# Side-chain swaps in a minibinder against a methyltransferase domain protein

The target is the methylated-DNA-[protein]-cysteine S-methyltransferase DNA binding domain-containing protein from Chloroflexota.

Target sequence: MSDSNRRRADHRHEQSAGSGKPPPLERRPLYERIYAVVRLIPRGQVATYGQIAEIVGGCTARMVGYAMAAAPDDVPWQRVVNAQGKVSPRANHWGAELQRQRLIEEGIEFDAEHRMDLARVRWSGPSREWLLEHGYPLEAGDLPPDHPPGWF

Starting minibinder: HEEEEEEEEEEEGLTPSQRLMRALEKLFDAIFDLANQPGVSPEERKELQKMMLTIAEMLQYLEKQQ

Here is the predicted structure of the unmutated complex.
């Protein structure tokens, strides 16, 4: 049953009955929630795909990789790297060389194996206040245990 | 070794779901390459990126069916 707004060719003109206020990040598509977190990574720091997936919740590191490959230019996708501290050719095949170059311009150093020192440059994540304000998971004992221990 | 595996994967060892996932990954990569060609307008790039995200959501769905 897909007789939704698509059948209304002119829905965009009058029915902006929706408020001008965008929905909170908690209700937006997964990829928008991923992008919002990635935008917080400071210049000169990086996060791993798994780190981003864990912050966002409900997605995998692989999905974060796809989101980075499709990211608009205002998302600093270059700051998301694999857990070995390398740019990932599979997640961004054409962008591997570009990604490394951009990170070098941001001050990231790569060794002879093309690895960065994650201990020095890995982002610590968003503030707890930011996560709470925008409806991202807070596992630091703030949530009541609604799930069995094996799931959370 | 894994590269050889991928080049001859169209037959043995793949379930229909795994074949679909591989096809979607190849389509994703092809759309990515198209979106990064010289001369692609910003508007066209946005549409191609939407297609890529739809494919990524399909891949996530298929992974969860495992």
């Amino acid at each position: 049953m897909s007789d939704s707004n698509r059948r209304r060719a002119d829905h965009r003109h009058e029915q902006s009955a929706g408020s001008g206020k965008p929905p909170p990040l908690e209700r937006r598509p997964l990829y928008e929630r991923i992008y919002a977190v990635v935008r917080l990574i400071p210049r000169g720091q990086v996060a791993t795909y798994g780190q981003i997936a864990e912050i966002v919740g409900g997605c995998t590191a692989r999905m974060v990789g796809y989101a980075m490959a499709a990211a608009p230019d205002d998302v600093p996708w270059q700051r998301v790297v694999n857990a070995q501290g390398k740019v990932s050719p599979r997640a961004n095949h054409w962008g591997a060389e570009l990604q490394r170059q951009r990170l070098i311009e941001e001050g990231i150093e790569f060794d002879a194996e093309h690895r960065m020192d994650l201990a020095r440059v890995r982002w610590s994540g968003p503030s707890r206040e930011w996560l709470l304000e925008h409806g991202y998971p807070l596992e630091a004992g703030d949530l009541p245990p609604d799930h069995p221990p094996g799931w959370f | 070794h894994e590269e050889e595996e991928e080049e001859e994967e169209e037959e043995e060892g793949l379930t229909p779901s795994q074949r679909l996932m591989r096809a979607l990954e190849k389509l994703f990569d092809a759309i990515f390459d198209l979106a990064n060609q010289p001369g692609v307008s910003p508007e066209e790039r946005k549409e191609l990126q939407k297609m890529m995200l739809t494919i990524a959501e399909m891949l996530q769905y298929l992974e969860k069916q495992q």

All structures and outcomes here are computed predictions, untested by experiment.

## Trial 1: E63W

Problem: Does E63W confer improved recognition of the target?

Solution: No, predicted recognition worsens sharply. Binder Glu63, on helix 3, forms a salt bridge with target Arg62. Tryptophan replaces that charge with a bulky ring, and the variant cannot be placed reliably on the target. Either the lost charge or the added bulk could be responsible. The starting design remains the reference, the best design so far.

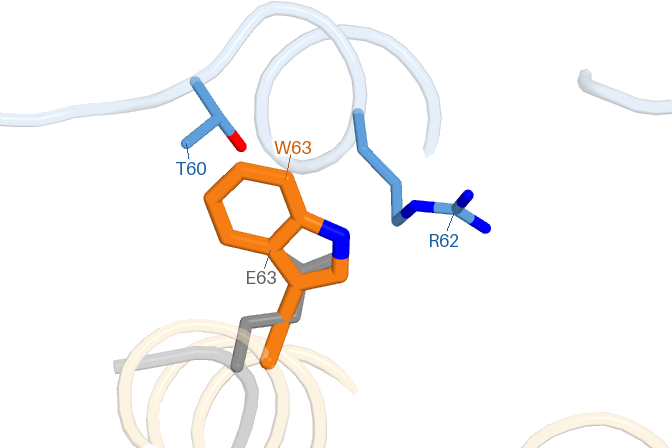
E63W laid onto the earlier pose near target Thr60 and Arg62, with the old side chain gray, the new one orange and target residues blue. Here and below, any dashes link polar atoms that lie close in one sampled model; the discussion ignores those that don't recur across predictions.

## Trial 2: Q60H

Problem: Does Q60H compromise recognition of the target?

Solution: No, predicted recognition improves. On binder helix 3, Gln60 only grazes target Leu30, Gly58 and Met63. Histidine rests against target Leu30 and Cys59 and hydrogen-bonds to the Gly58 backbone. Its ring probably suits this spot by offering both a flat packing face and polar nitrogens. Q60H joins the reference.

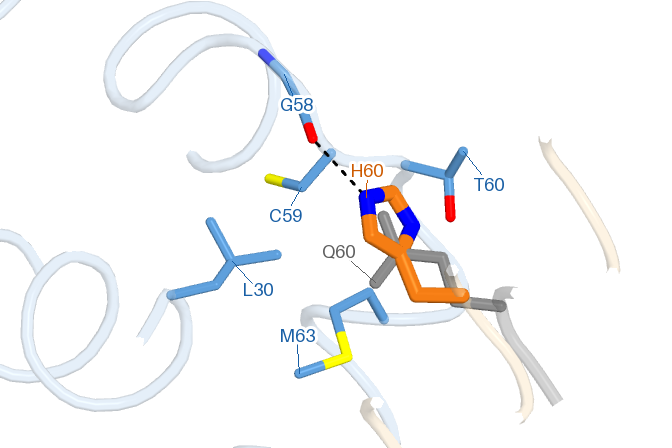
Q60H with target Leu30, Gly58, Cys59, Thr60 and Met63.

## Trial 3: A56K

Problem: Does the A56K variant hold on to the target more tightly?

Solution: Seemingly not; its predicted grip loosens drastically. Binder Ala56, on helix 3, tucks its methyl group against target Met63 and Tyr66. Lysine yields no trustworthy pose, plausibly because it brings a charge into a largely nonpolar patch. The reference keeps Ala56.

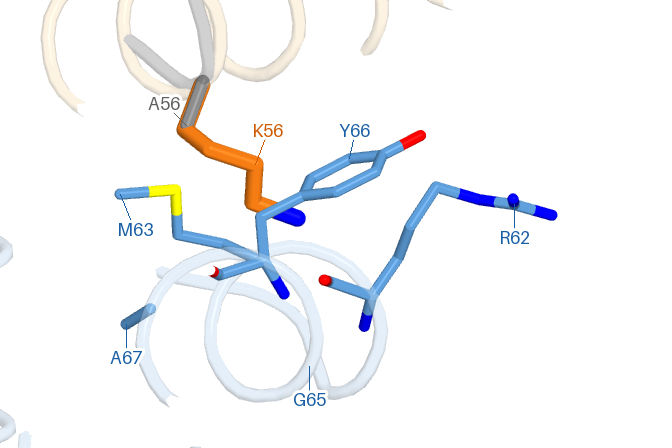
A56K laid onto the earlier pose near target Arg62, Met63, Tyr66 and Ala67.

## Trial 4: A56N

Problem: Is A56N bad news for binding?

Solution: Yes, predicted binding suffers. Where binder Ala56 touches both Met63 and Tyr66 of the target, asparagine keeps only Tyr66. Its polar amide gains no hydrogen bond to the target and seems a poor match for this greasy surface. The swap is dropped.

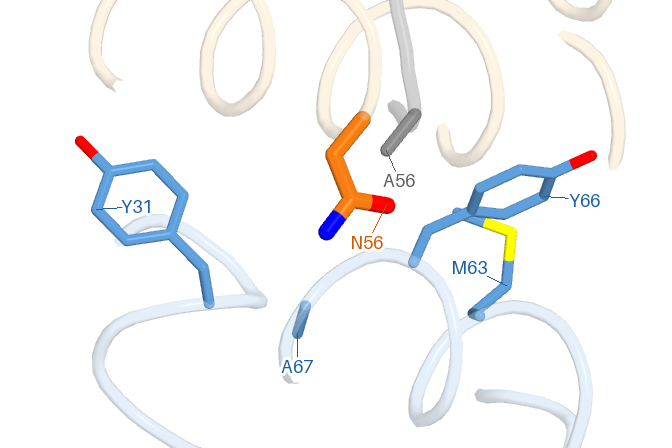
A56N with target Tyr31, Met63, Tyr66 and Ala67.

## Trial 5: A56E

Problem: Does A56E improve recognition of the target?

Solution: No, modelled recognition becomes far worse. The fit of binder Ala56 against target Met63 and Tyr66 gives way to a complex with no dependable arrangement. Since both charges fare badly here, the likely trouble is burying a charge of either sign. The reference is unchanged.

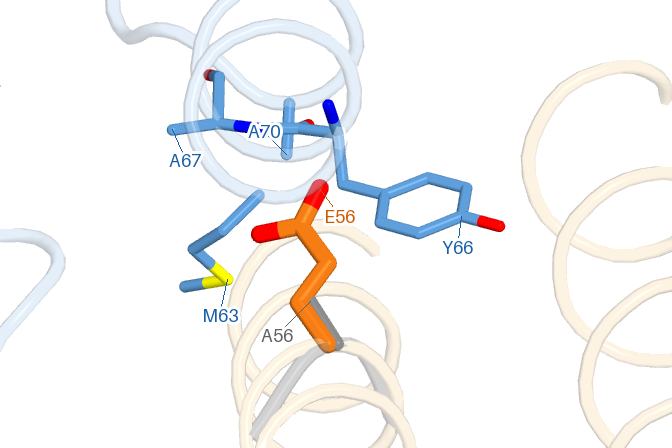
A56E laid onto the earlier pose near target Met63, Tyr66, Ala67 and Ala70.

## Trial 6: L53F

Problem: Does L53F compromise recognition of the target?

Solution: Yes, predicted recognition is severely compromised. Binder Leu53, on helix 3, nestles among target Tyr31, Tyr35 and Ala70. Phenylalanine is also hydrophobic, yet it leaves the binder's placement uncertain. Its larger, rigid ring may not fit the space that leucine fills. Leu53 stays.

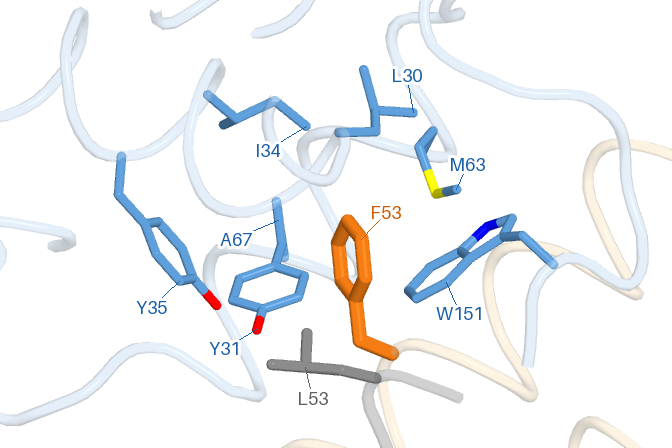
L53F with target residues including Tyr31, Ile34, Tyr35 and Ala67.

## Trial 7: E63D

Problem: Does the E63D variant grip the target more tightly?

Solution: Seemingly not; its modelled grip loosens. Binder Glu63 hydrogen-bonds to target Thr60 and forms a salt bridge with Arg62. Aspartate keeps the charge but hardly reaches Arg62, probably because it is one carbon shorter. Binder Phe32 also loses contact with target His93. The reference keeps Glu63.

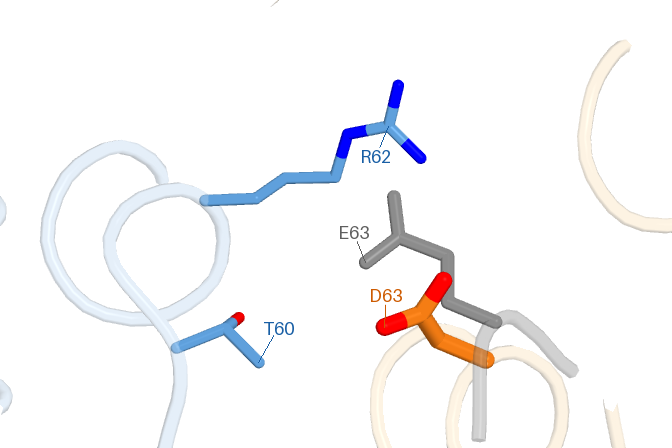
E63D with target Thr60 and Arg62.

## Trial 8: L59M

Problem: Does L59M spell trouble for binding?

Solution: Yes, binding is predicted to suffer. Leucine and methionine at this helix 3 position both lean on target Tyr66. Elsewhere, binder Asp29 gains a salt bridge with target Arg90, while binder Glu25 loses its hydrogen bond to Tyr66. Branched leucine may steady the tyrosine better, though these mixed changes do not settle the cause. Leu59 is retained.

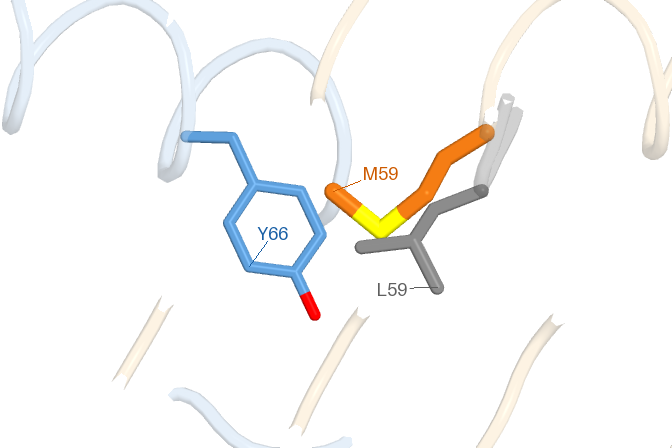
L59M with target Tyr66.

## Trial 9: F28Y

Problem: Does F28Y confer better recognition of the target?

Solution: No, computed recognition worsens. Binder Phe28, on helix 2, lies against target Tyr66 and Ala69. Tyrosine still meets Tyr66 and adds a hydrogen bond to its backbone, but the Ala69 contact disappears, as does the hydrogen bond from binder Glu25 to Tyr66. Accommodating the hydroxyl seems to cost more than it returns. Phe28 stays.

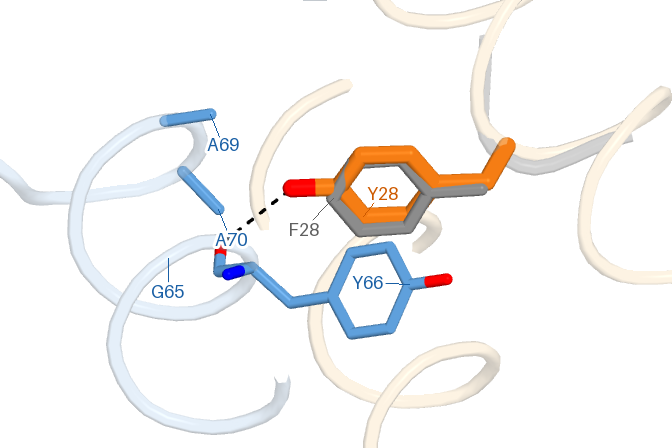
F28Y with target Gly65, Tyr66, Ala69 and Ala70.

## Trial 10: M52E

Problem: Does M52E impair recognition of the target?

Solution: Yes, predicted recognition falls steeply. Binder Met52, on helix 3, covers target Ala69 and Ala70. With glutamate, no convincing pose emerges. Two methyl groups offer a carboxylate nothing to pair with, which probably explains the loss. The swap is discarded.

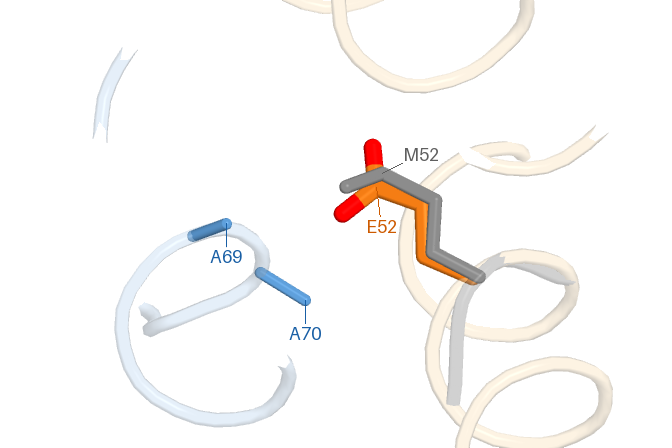
M52E laid onto the earlier pose near target Ala69 and Ala70.

## Trial 11: D33K

Problem: Does the D33K variant hold the target more firmly?

Solution: Seemingly not; its predicted hold is far weaker. Binder Asp33, on helix 2, merely brushes target His93, yet lysine leaves the complex without a reliable pose. So faint a contact does not explain so large an effect, although reversing the charge might upset the local electrostatics. Asp33 remains.

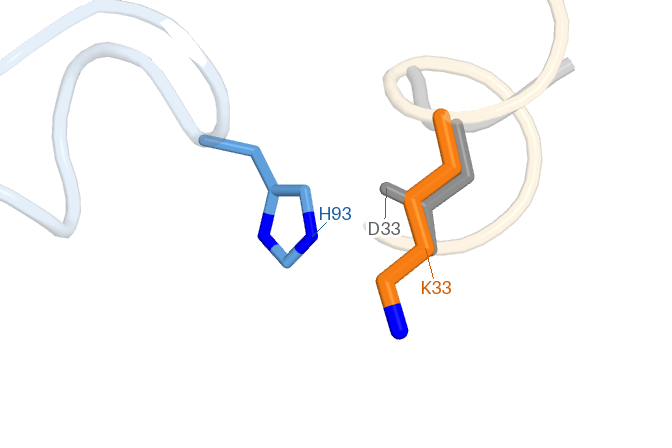
D33K laid onto the earlier pose near target His93.

## Trial 12: H60M

Problem: Is H60M bad news for binding?

Solution: Yes, predicted binding suffers greatly. Binder His60 contacts target Leu30 and Cys59 and bonds to the Gly58 backbone. Methionine touches target Leu30 and Met63 but cannot donate that hydrogen bond, and the pose shifts. Binder Ala56 loses target Met63 and Tyr66, while binder Asp29 pairs with target Arg90 and binder Glu63 meets Met63. This suggests that His60 helps position the helix, and the reference keeps it.

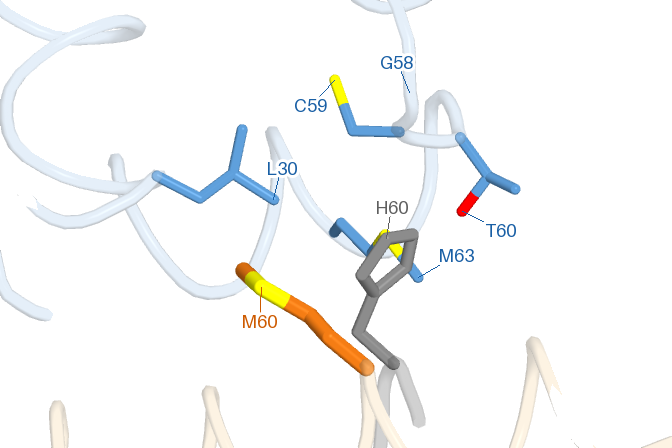
H60M with target Leu30, Gly58, Cys59, Thr60 and Met63.

## Trial 13: A56L

Problem: Does A56L confer improved recognition of the target?

Solution: Yes, predicted recognition improves. Binder Ala56 touches target Met63 and Tyr66, whereas leucine reaches Tyr31, Met63 and Ala67. There appears to be room for a larger nonpolar group, so lysine, asparagine and glutamate probably suffer more from polarity than from size.

Other contacts adjust too. Binder Glu25 and Glu57 gain packing against target Tyr66 and Pro29, respectively, and binder Asp29 forms a salt bridge with target Arg90. Binder Gln49, Met52 and His60 lose their respective packing against target Ala70, Ala69 and Cys59. The reference now carries Q60H and A56L.

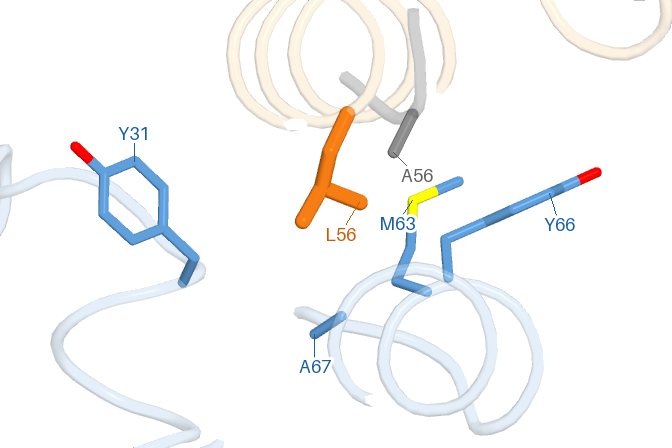
A56L with target Tyr31, Met63, Tyr66 and Ala67.

## Trial 14: E57D

Problem: Does E57D compromise recognition of the target?

Solution: No, predicted recognition is essentially unaffected. Binder Glu57, on helix 3, lies along target Pro29, Leu30 and Tyr31 and hydrogen-bonds to the backbone of the latter two. The shorter aspartate retains only packing against Tyr31. The contacts do not explain why this costs so little. The reference keeps Glu57.

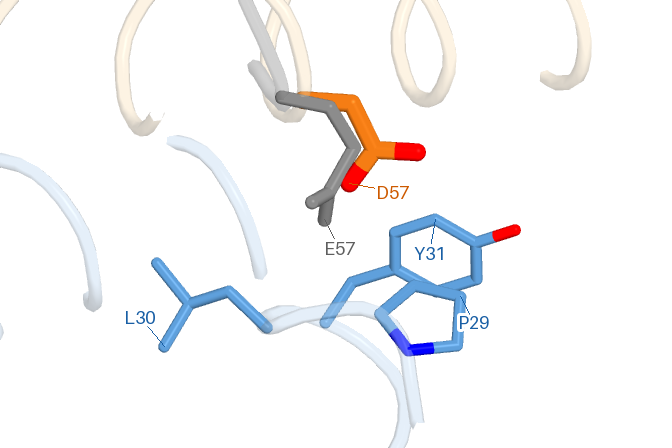
E57D with target Pro29, Leu30 and Tyr31.

## Trial 15: E63W

Problem: With Q60H and A56L in place, does the E63W variant hold on to the target more tightly?

Solution: Seemingly yes; its predicted grip tightens. In this reference, binder Glu63 only rests against target Met63, with no salt bridge to Arg62. Tryptophan spreads its broad ring over target Gly58, Cys59, Thr60 and Met63. Binder Arg45 gains contact with target His93, binder Leu56 trades target Tyr31 for Leu30, and binder Leu59 loses target Met63.

The same swap does far worse in trial 1. The two intervening swaps may have settled the helix so that the ring fits and there is no salt bridge to sacrifice, though neither can be credited alone. E63W joins the reference.

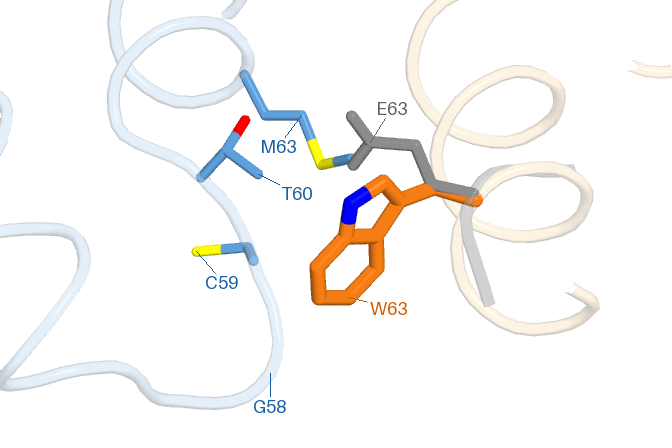
E63W with target Gly58, Cys59, Thr60 and Met63.

## Trial 16: D29N

Problem: Is D29N bad news for binding?

Solution: No, the news is neutral: predicted binding stays about the same. Binder Asp29, on helix 2, forms a salt bridge with target Arg90. Uncharged asparagine gives this up and only skims target Tyr66. The bridge apparently contributes little, perhaps because water competes for both charges. The swap is not carried forward.

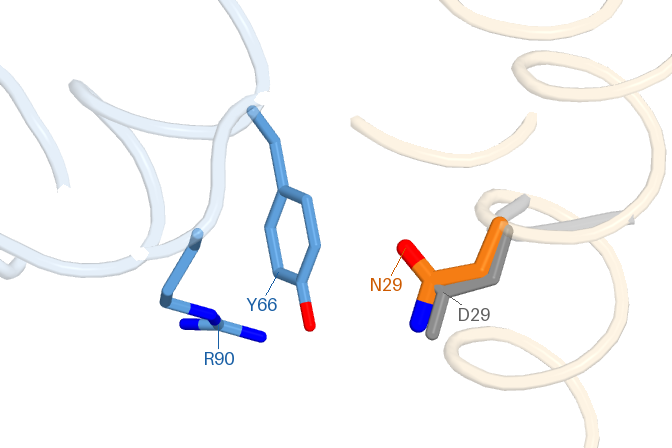
D29N with target Tyr66 and Arg90.

## The resulting design and its lessons

The best design combines Q60H, A56L and E63W. It is predicted to be far better than the start, and its interface is modelled with confidence.

Final sequence: HEEEEEEEEEEEGLTPSQRLMRALEKLFDAIFDLANQPGVSPEERKELQKMMLTILEMLHYLWKQQ

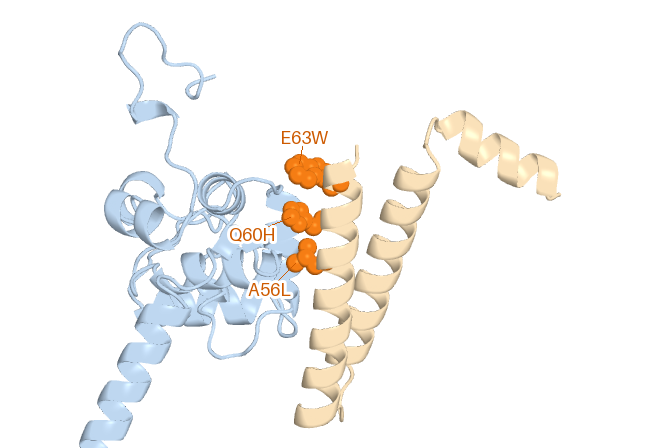
The whole final complex, with the target pale blue, the binder pale orange and the side chains changed by A56L, Q60H and E63W as orange spheres.

The predictions favor a nonpolar binder face over target Leu30, Tyr31, Met63, Tyr66, Ala67, Ala69 and Ala70. Binder Phe28, Met52, Leu53, Leu56 and Leu59 supply it, with leucine preferred over alanine at 56. Beside this core, they favor histidine at binder position 60, where it both packs and bonds to the target's Gly58 backbone. Position 63 depends on context: glutamate beats the alternatives tried while it pairs with target Arg62, but tryptophan does better once His60 and Leu56 are present.

Binder Glu25, Phe32 and Gln49 also contact the target in both the starting and final models, although no trial tests them directly. Binder positions 29 and 57 tolerate conservative swaps despite losing polar contacts.

The predictions disfavor charged or polar side chains at binder position 56, glutamate at 52, lysine at 33, methionine at 60 and the shorter aspartate at 63. They also caution against treating similar core residues as interchangeable, since tyrosine at 28, methionine at 59 and especially phenylalanine at 53 all weaken predicted binding.